The target is a nucleotide-binding protein from Rhodobacterales.

Target sequence: MVEVFGPAGRDGGVALLASRERTGGKGVFPRIPSECPAAALYEDIELTGPATLYSFTVIHPSPRSGEAPFVLALADFGGEARVFGRLIHPIDAVSIGMRLEVRPSDPEDRASYHFVPAGEN

Starting minibinder: SKEEREEEVIDEVIWTFLTIVMSNEENPDLAKDLLNYYAEKFKEKYGVDIEFDLEGGDLKILISFENN

The two are predicted to dock like this:
Amino acid sequence: MVEVFGPAGRDGGVALLASRERTGGKGVFPRIPSECPAAALYEDIELTGPATLYSFTVIHPSPRSGEAPFVLALADFGGEARVFGRLIHPIDAVSIGMRLEVRPSDPEDRASYHFVPAGEN
Amino acid sequence: SKEEREEEVIDEVIWTFLTIVMSNEENPDLAKDLLNYYAEKFKEKYGVDIEFDLEGGDLKILISFENN
């Protein structure tokens, strides 16, 4: 439904599709469809990361569900935009400001993308 | 089953709406424009009617499936 990824590179790299106010203002995620009333005020951009963890919450599903707790995150892409998504990481190791990378999720998942900690080199 | 298919649609709608709202907290008018757009797309794709209210930082969603 929502177009989230830009064209894949030769190595399968990913970019998230977003918008930014033409006047140099705030970013918007996902990209504003051309049919939306506000679209003329925005230009298309791609978010390539890495991002930083701006805020998060831990979801504790009902014990009857059998699901483990998981992290919902708001990732900041260099001040351009903030993107909501699941962070795959142990809930007791999550910290504000940690570096994040975007990964495509499996087709069977509810979301098309998720975050993982960025590698350090 | 019909129930499993409806749950998958509900999950897709909720995740889409949550993503839009949470990613655009500082621009609620734009978030509403995006929600209206995707509510129409969900109706086109699945035949569902979506009503939503985004007031005071709360998101309320009603999803109605056709029974005919």

All structures and binding outcomes here are computed predictions, not measurements.

## Candidate 1

L34A/Y37Q changes the binder's second helix, where L34 rests on target I32 and Y37 on target P33, E35 and C36. With these mutations, the binder may well bind much less avidly. A34 only grazes target V28 and I32, while Q37 lies against C36 and A38. Shrinking both side chains probably leaves this largely nonpolar surface poorly covered.

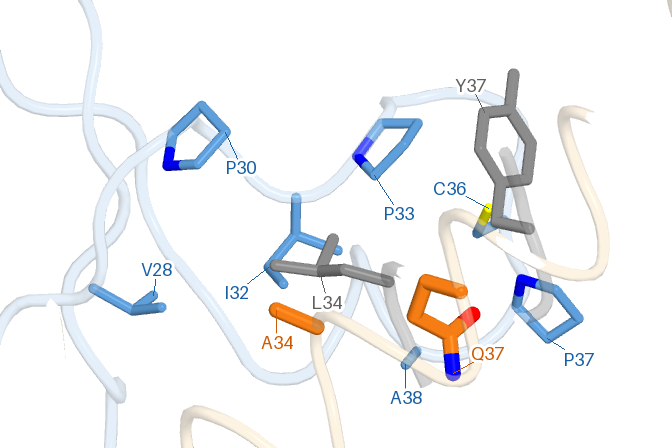
L34A/Y37Q near target V28, I32, P33 and C36, with old side chains gray, new ones orange and target residues blue. In every panel, a dashed line is a polar contact in that particular model; the text counts only contacts that most of the models share.

## Candidate 2

In S23A/D33N/L34Q/Y37F, binder S23 touches target F29 and hydrogen-bonds to the F84 backbone, D33 skims target C36 to A38, and L34 and Y37 cover the stretch from target I32 to C36. The variant is predicted to be a far weaker binder than the parent. It has no reliable placement. Losing the serine hydroxyl or putting an amide against target I32 could each contribute.

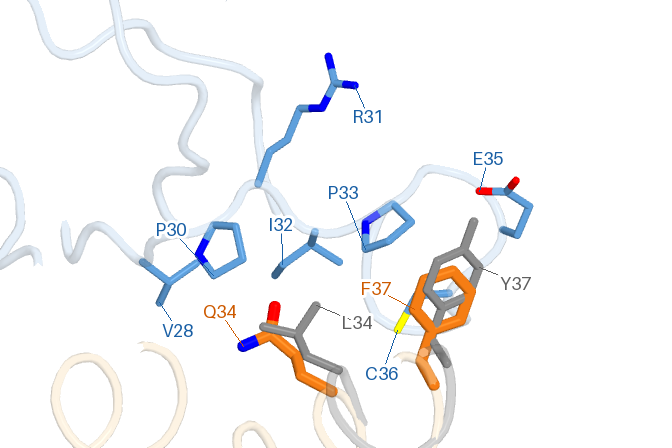
L34Q and Y37F beside target I32, P33, E35 and C36.

## Candidate 3

N24D/E25Q/L30N/D33A replaces N24, hydrogen-bonded to the target's F29 backbone, and L30, nestled among target V28, I32 and Y42. Binder E25 and D33 make only glancing contact. Predicted binding goes down sharply. D24 keeps the backbone bond, and N30 bonds to target Y42 as binder N27 lets go of it. Giving up leucine's nonpolar packing is a plausible cost.

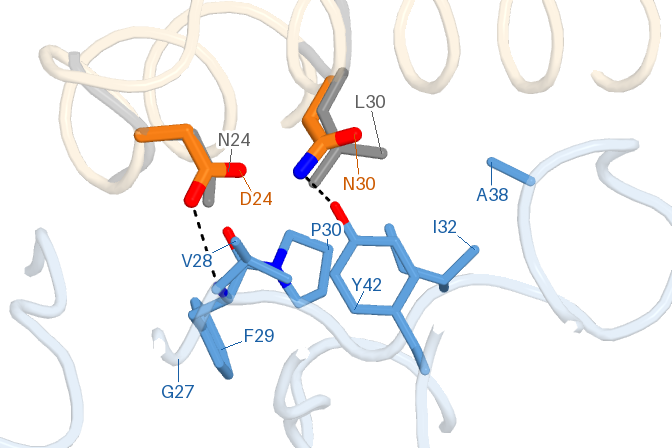
N24D and L30N with target V28, F29, I32 and Y42.

## Candidate 4

M22S/S23Y/E25T/K41E alters M22 and S23, both at target F84, along with E25, which brushes target L74, and K41, which leans on target M1. In the model, the set seems to hurt binding badly. No dependable complex emerges. Tyrosine may be too bulky for a site where serine approaches the target backbone, though its effect is not isolated.

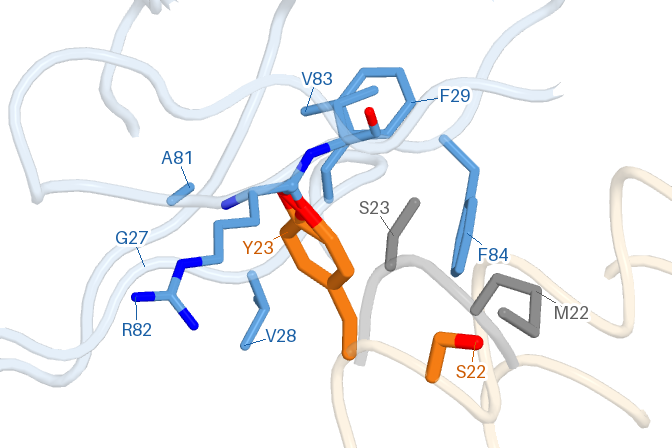
M22S and S23Y near target F29, R82 and F84.

## Candidate 5

L18E/S23T/D33L/F42V changes L18 and S23 at target F84, D33 near target P37, and F42 on target M1. Built from the parent, this variant is expected to be much the weaker binder. Its position on the target is uncertain. Threonine retains a hydroxyl but adds a branch that may not fit, and E18 would bring a charge to the target's F84 ring.

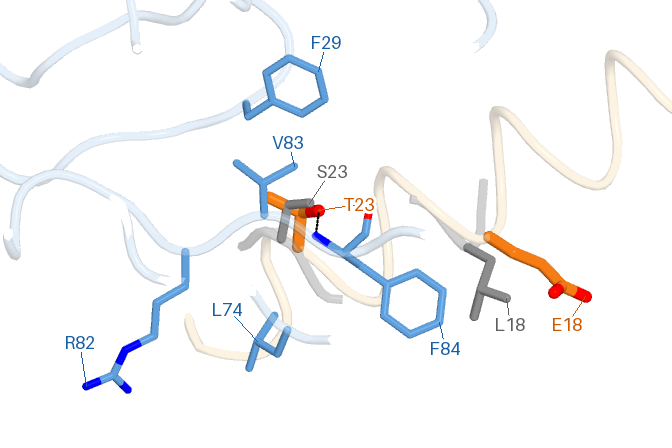
L18E and S23T around target F29, L74 and F84.

## Candidate 6

T16L/D33Q replaces two residues that scarcely reach the target, T16 near its V2 and D33 near its C36, P37 and A38. Following these mutations, the binder is predicted to bind more strongly. L16 settles on target V2, while Q33 meets P37 and hydrogen-bonds to the A38 backbone. Both longer side chains appear to close gaps, so credit cannot be divided. This becomes the parent.

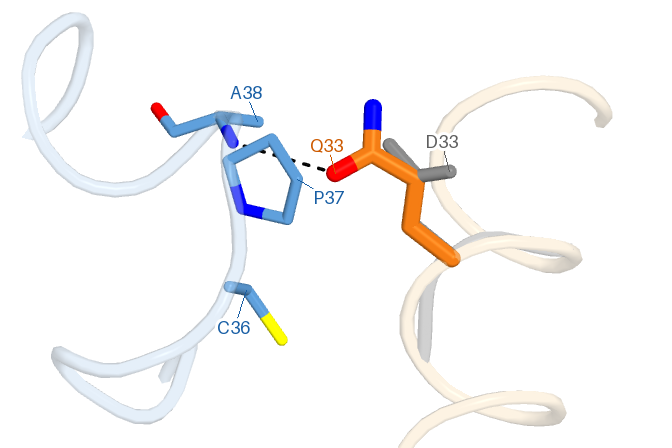
D33Q beside target C36, P37 and A38.

## Candidate 7

L30W/Y37K swaps the leucine among target V28, I32 and Y42 and the tyrosine over target P33, E35 and C36. With this pair, the binder may well be far less avid, by prediction. The model finds no convincing arrangement. Tryptophan may overfill the first site, and lysine lacks a ring to lay on the target's proline.

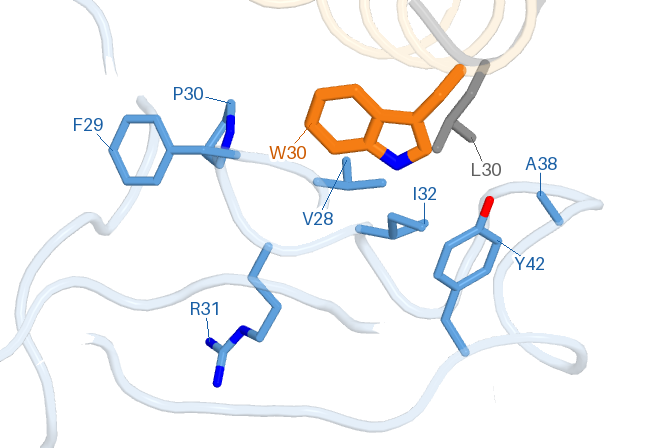
L30W overlaid on the parent's pose, near target V28, I32 and Y42.

## Candidate 8

E7Q/M22E changes E7, which has no lasting target contact, and M22, which lies on target F84. The variant is computed to be about as effective a binder as the parent, which is retained. Q7 stays clear, and E22 still touches target F84. Its methylene groups may supply enough contact without methionine's sulfur.

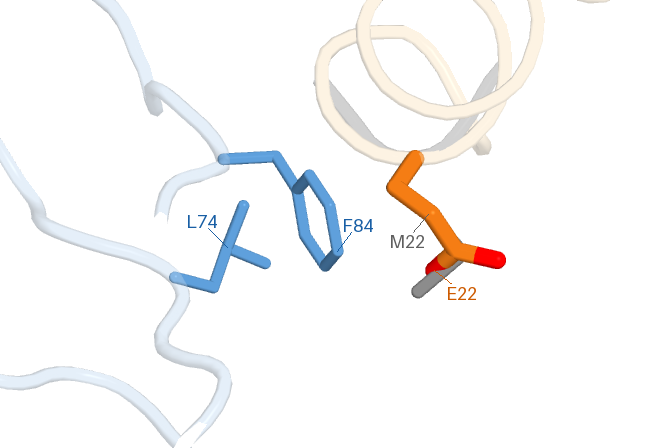
M22E next to target L74 and F84.

## Candidate 9

E12Q/N27S replaces E12, at the fringe of target M1, and loop residue N27, hydrogen-bonded to target Y42. Modelled binding stays roughly put, and the parent stands. Q12 makes no steady contact, and S27 merely brushes target K26. The bond to target Y42 therefore looks dispensable.

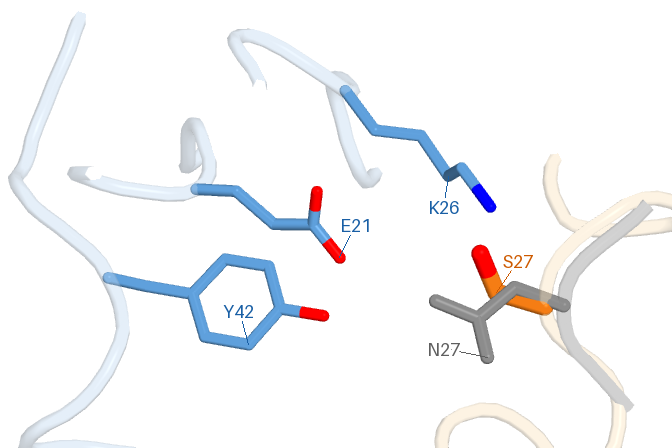
N27S among target E21, K26 and Y42.

## Candidate 10

L16F/N24H/E26S/F42N changes L16 on target V2, N24 at the target's F29 backbone, E26 in a salt bridge with target R82, and F42 on target M1. The combination seems very damaging to predicted binding. No trustworthy pose results. Crowding at binder position 16 or the loss of polar anchors could be responsible, but the causes cannot be separated.

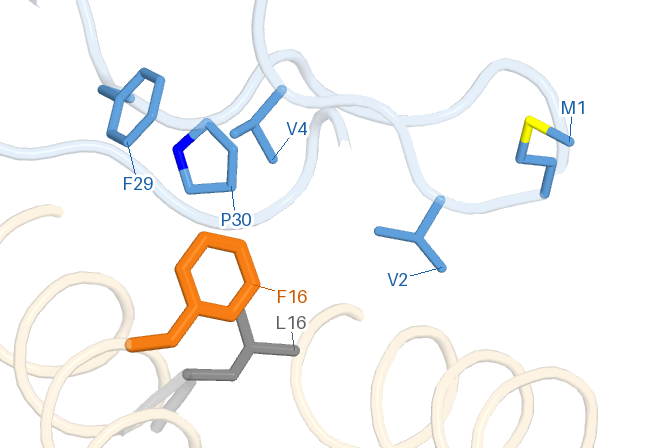
L16F near target M1, V2, F29 and P30.

## Candidate 11

L30V/L34M/E51K/G56D alters L30, touching target V28, I32 and Y42, and L34, touching I32. Binder E51 and G56 have no steady target contact. Against the parent, this variant is the stronger binder in the prediction. V30 keeps target V28 and Y42, while M34 spreads across V28, P30 and I32. K51 and D56 remain out of contact. A smaller residue beside a longer, flexible one probably fits this hydrophobic patch better, although no mutation is isolated. All four carry forward into the new parent.

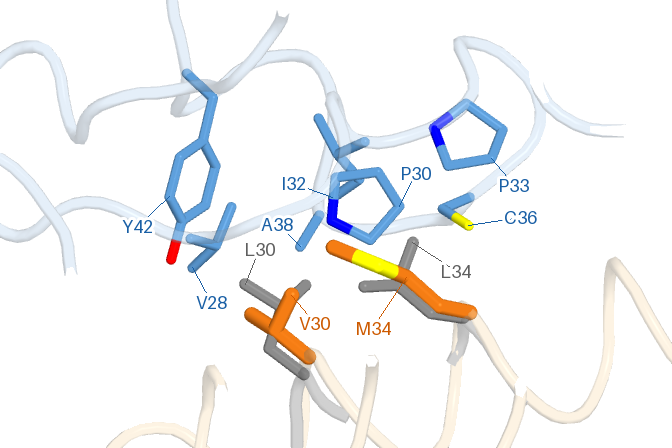
L30V and L34M with target V28, P30, I32 and Y42.

## Candidate 12

N24I/M34V/Y37R/K41W replaces N24 at target V28 and the F29 backbone, M34 on target V28, P30 and I32, Y37 on target P33 and E35, and K41 on target M1. After these changes, the binder is expected to bind much more weakly. The pose shifts, and binder L16 and L18 lose their contacts. I24 lacks the backbone bond, V34 gives up target V28 and P30, and W41 moves to V2. A new salt bridge from R37 to target E35 apparently cannot compensate.

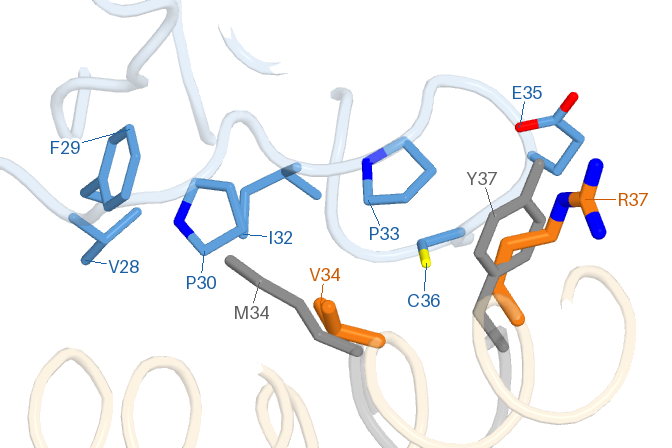
M34V and Y37R near target V28, P30, I32, P33 and E35.

## Candidate 13

T19V/N27H changes T19, against target F29, and N27, now against target V28. With these mutations, the modelled binder may well bind just as before, so the parent is kept. V19 and H27 preserve those contacts, and H27 adds a hydrogen bond to target Y42. As in candidate 9, that bond appears to count for little.

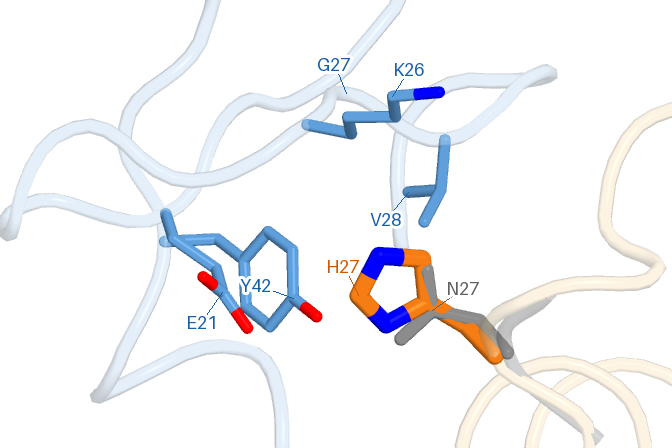
N27H near target K26, V28 and Y42.

## Candidate 14

E12Q/N27D/Q33L/Y37N replaces E12 near target M1, N27 on target V28, Q33 at target C36, P37 and the A38 backbone, and Y37 on target P33 and E35. The variant is predicted to be a weaker binder than the parent. D27 sits near the like charge of target E21, L33 retains only C36, and N37 touches P33, E35 and C36. Repulsion and the lost backbone bond are likely costs, while E12Q was tolerated earlier.

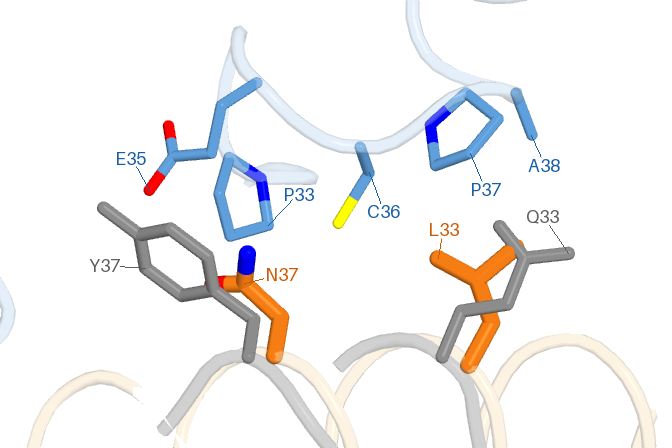
Q33L and Y37N along target P33, E35, C36, P37 and A38.

## Candidate 15

Q33R/K45D changes Q33, bonded to the target's A38 backbone, and K45, resting on target M1. Computed binding goes down. D45 still touches target M1, but R33 only leans on A38, without the bond or the C36 and P37 contacts. This suggests glutamine suits the site, though D45 may share the blame.

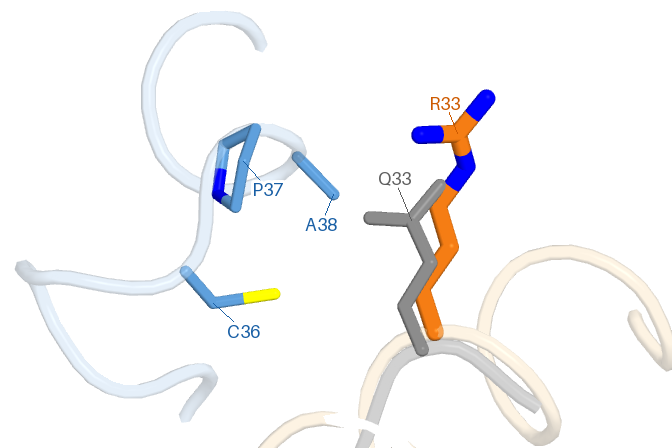
Q33R beside target C36, P37 and A38.

## Candidate 16

T19V/K45L alters T19 on target F29 and K45 on target M1. The pair seems not to matter for predicted binding and is not kept. V19 and L45 hold the same partners, suggesting that neither the hydroxyl nor the positive charge is needed.

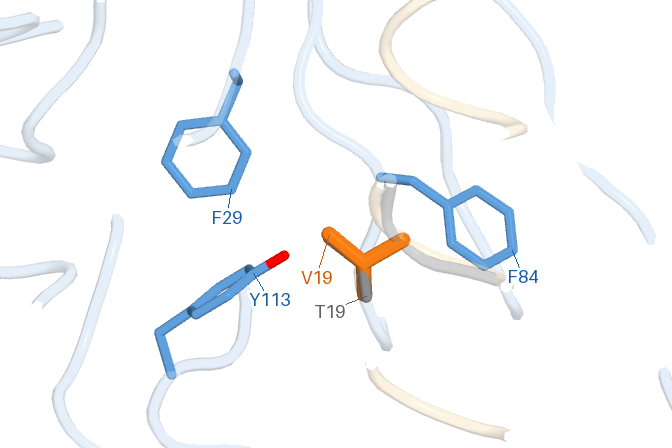
T19V near target F29, F84 and Y113.

## What the target wants

The best design is candidate 11, which carries T16L/L30V/D33Q/L34M/E51K/G56D and is predicted to bind better than the start.

Final sequence: SKEEREEEVIDEVIWLFLTIVMSNEENPDVAKQMLNYYAEKFKEKYGVDIKFDLEDGDLKILISFENN

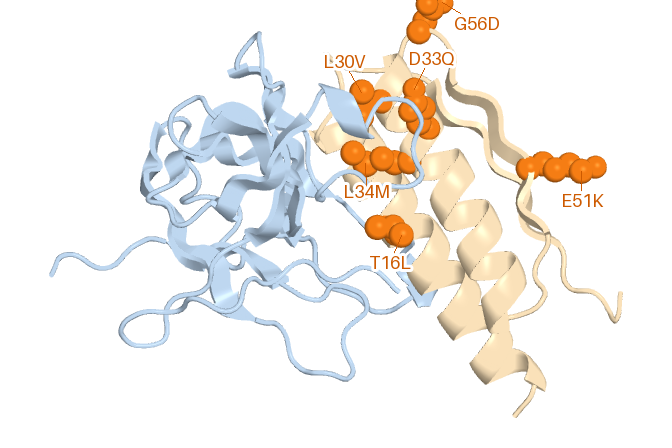
The final complex, target pale blue and binder pale orange, with side chains changed from the start as orange spheres.

The predictions favor broad nonpolar contact secured by hydrogen bonds to the target backbone. On the binder's first helix, W15 and L18 cover target F84, L16 reaches V2, and T19 and I20 meet F29 and P30. On the second, compact V30 and flexible M34 fill the patch around target V28, Y37 covers P33, and Y38 and F42 lie on M1.

The favored polar residues are binder S23, N24 and Q33, which bond to the backbone of target F84, F29 and A38, respectively, and E26, paired with target R82. Every candidate replacing S23, N24 or Y37 fares worse, though always with other mutations present.

Binder positions 19, 22, 27 and 45 tolerate some substitutions without gain. The predictions argue against bulky or polar residues at 30, short or polar ones at 34, and a negative charge at 27 near target E21. They also disfavor trading established packing for a new salt bridge or side-chain hydrogen bond.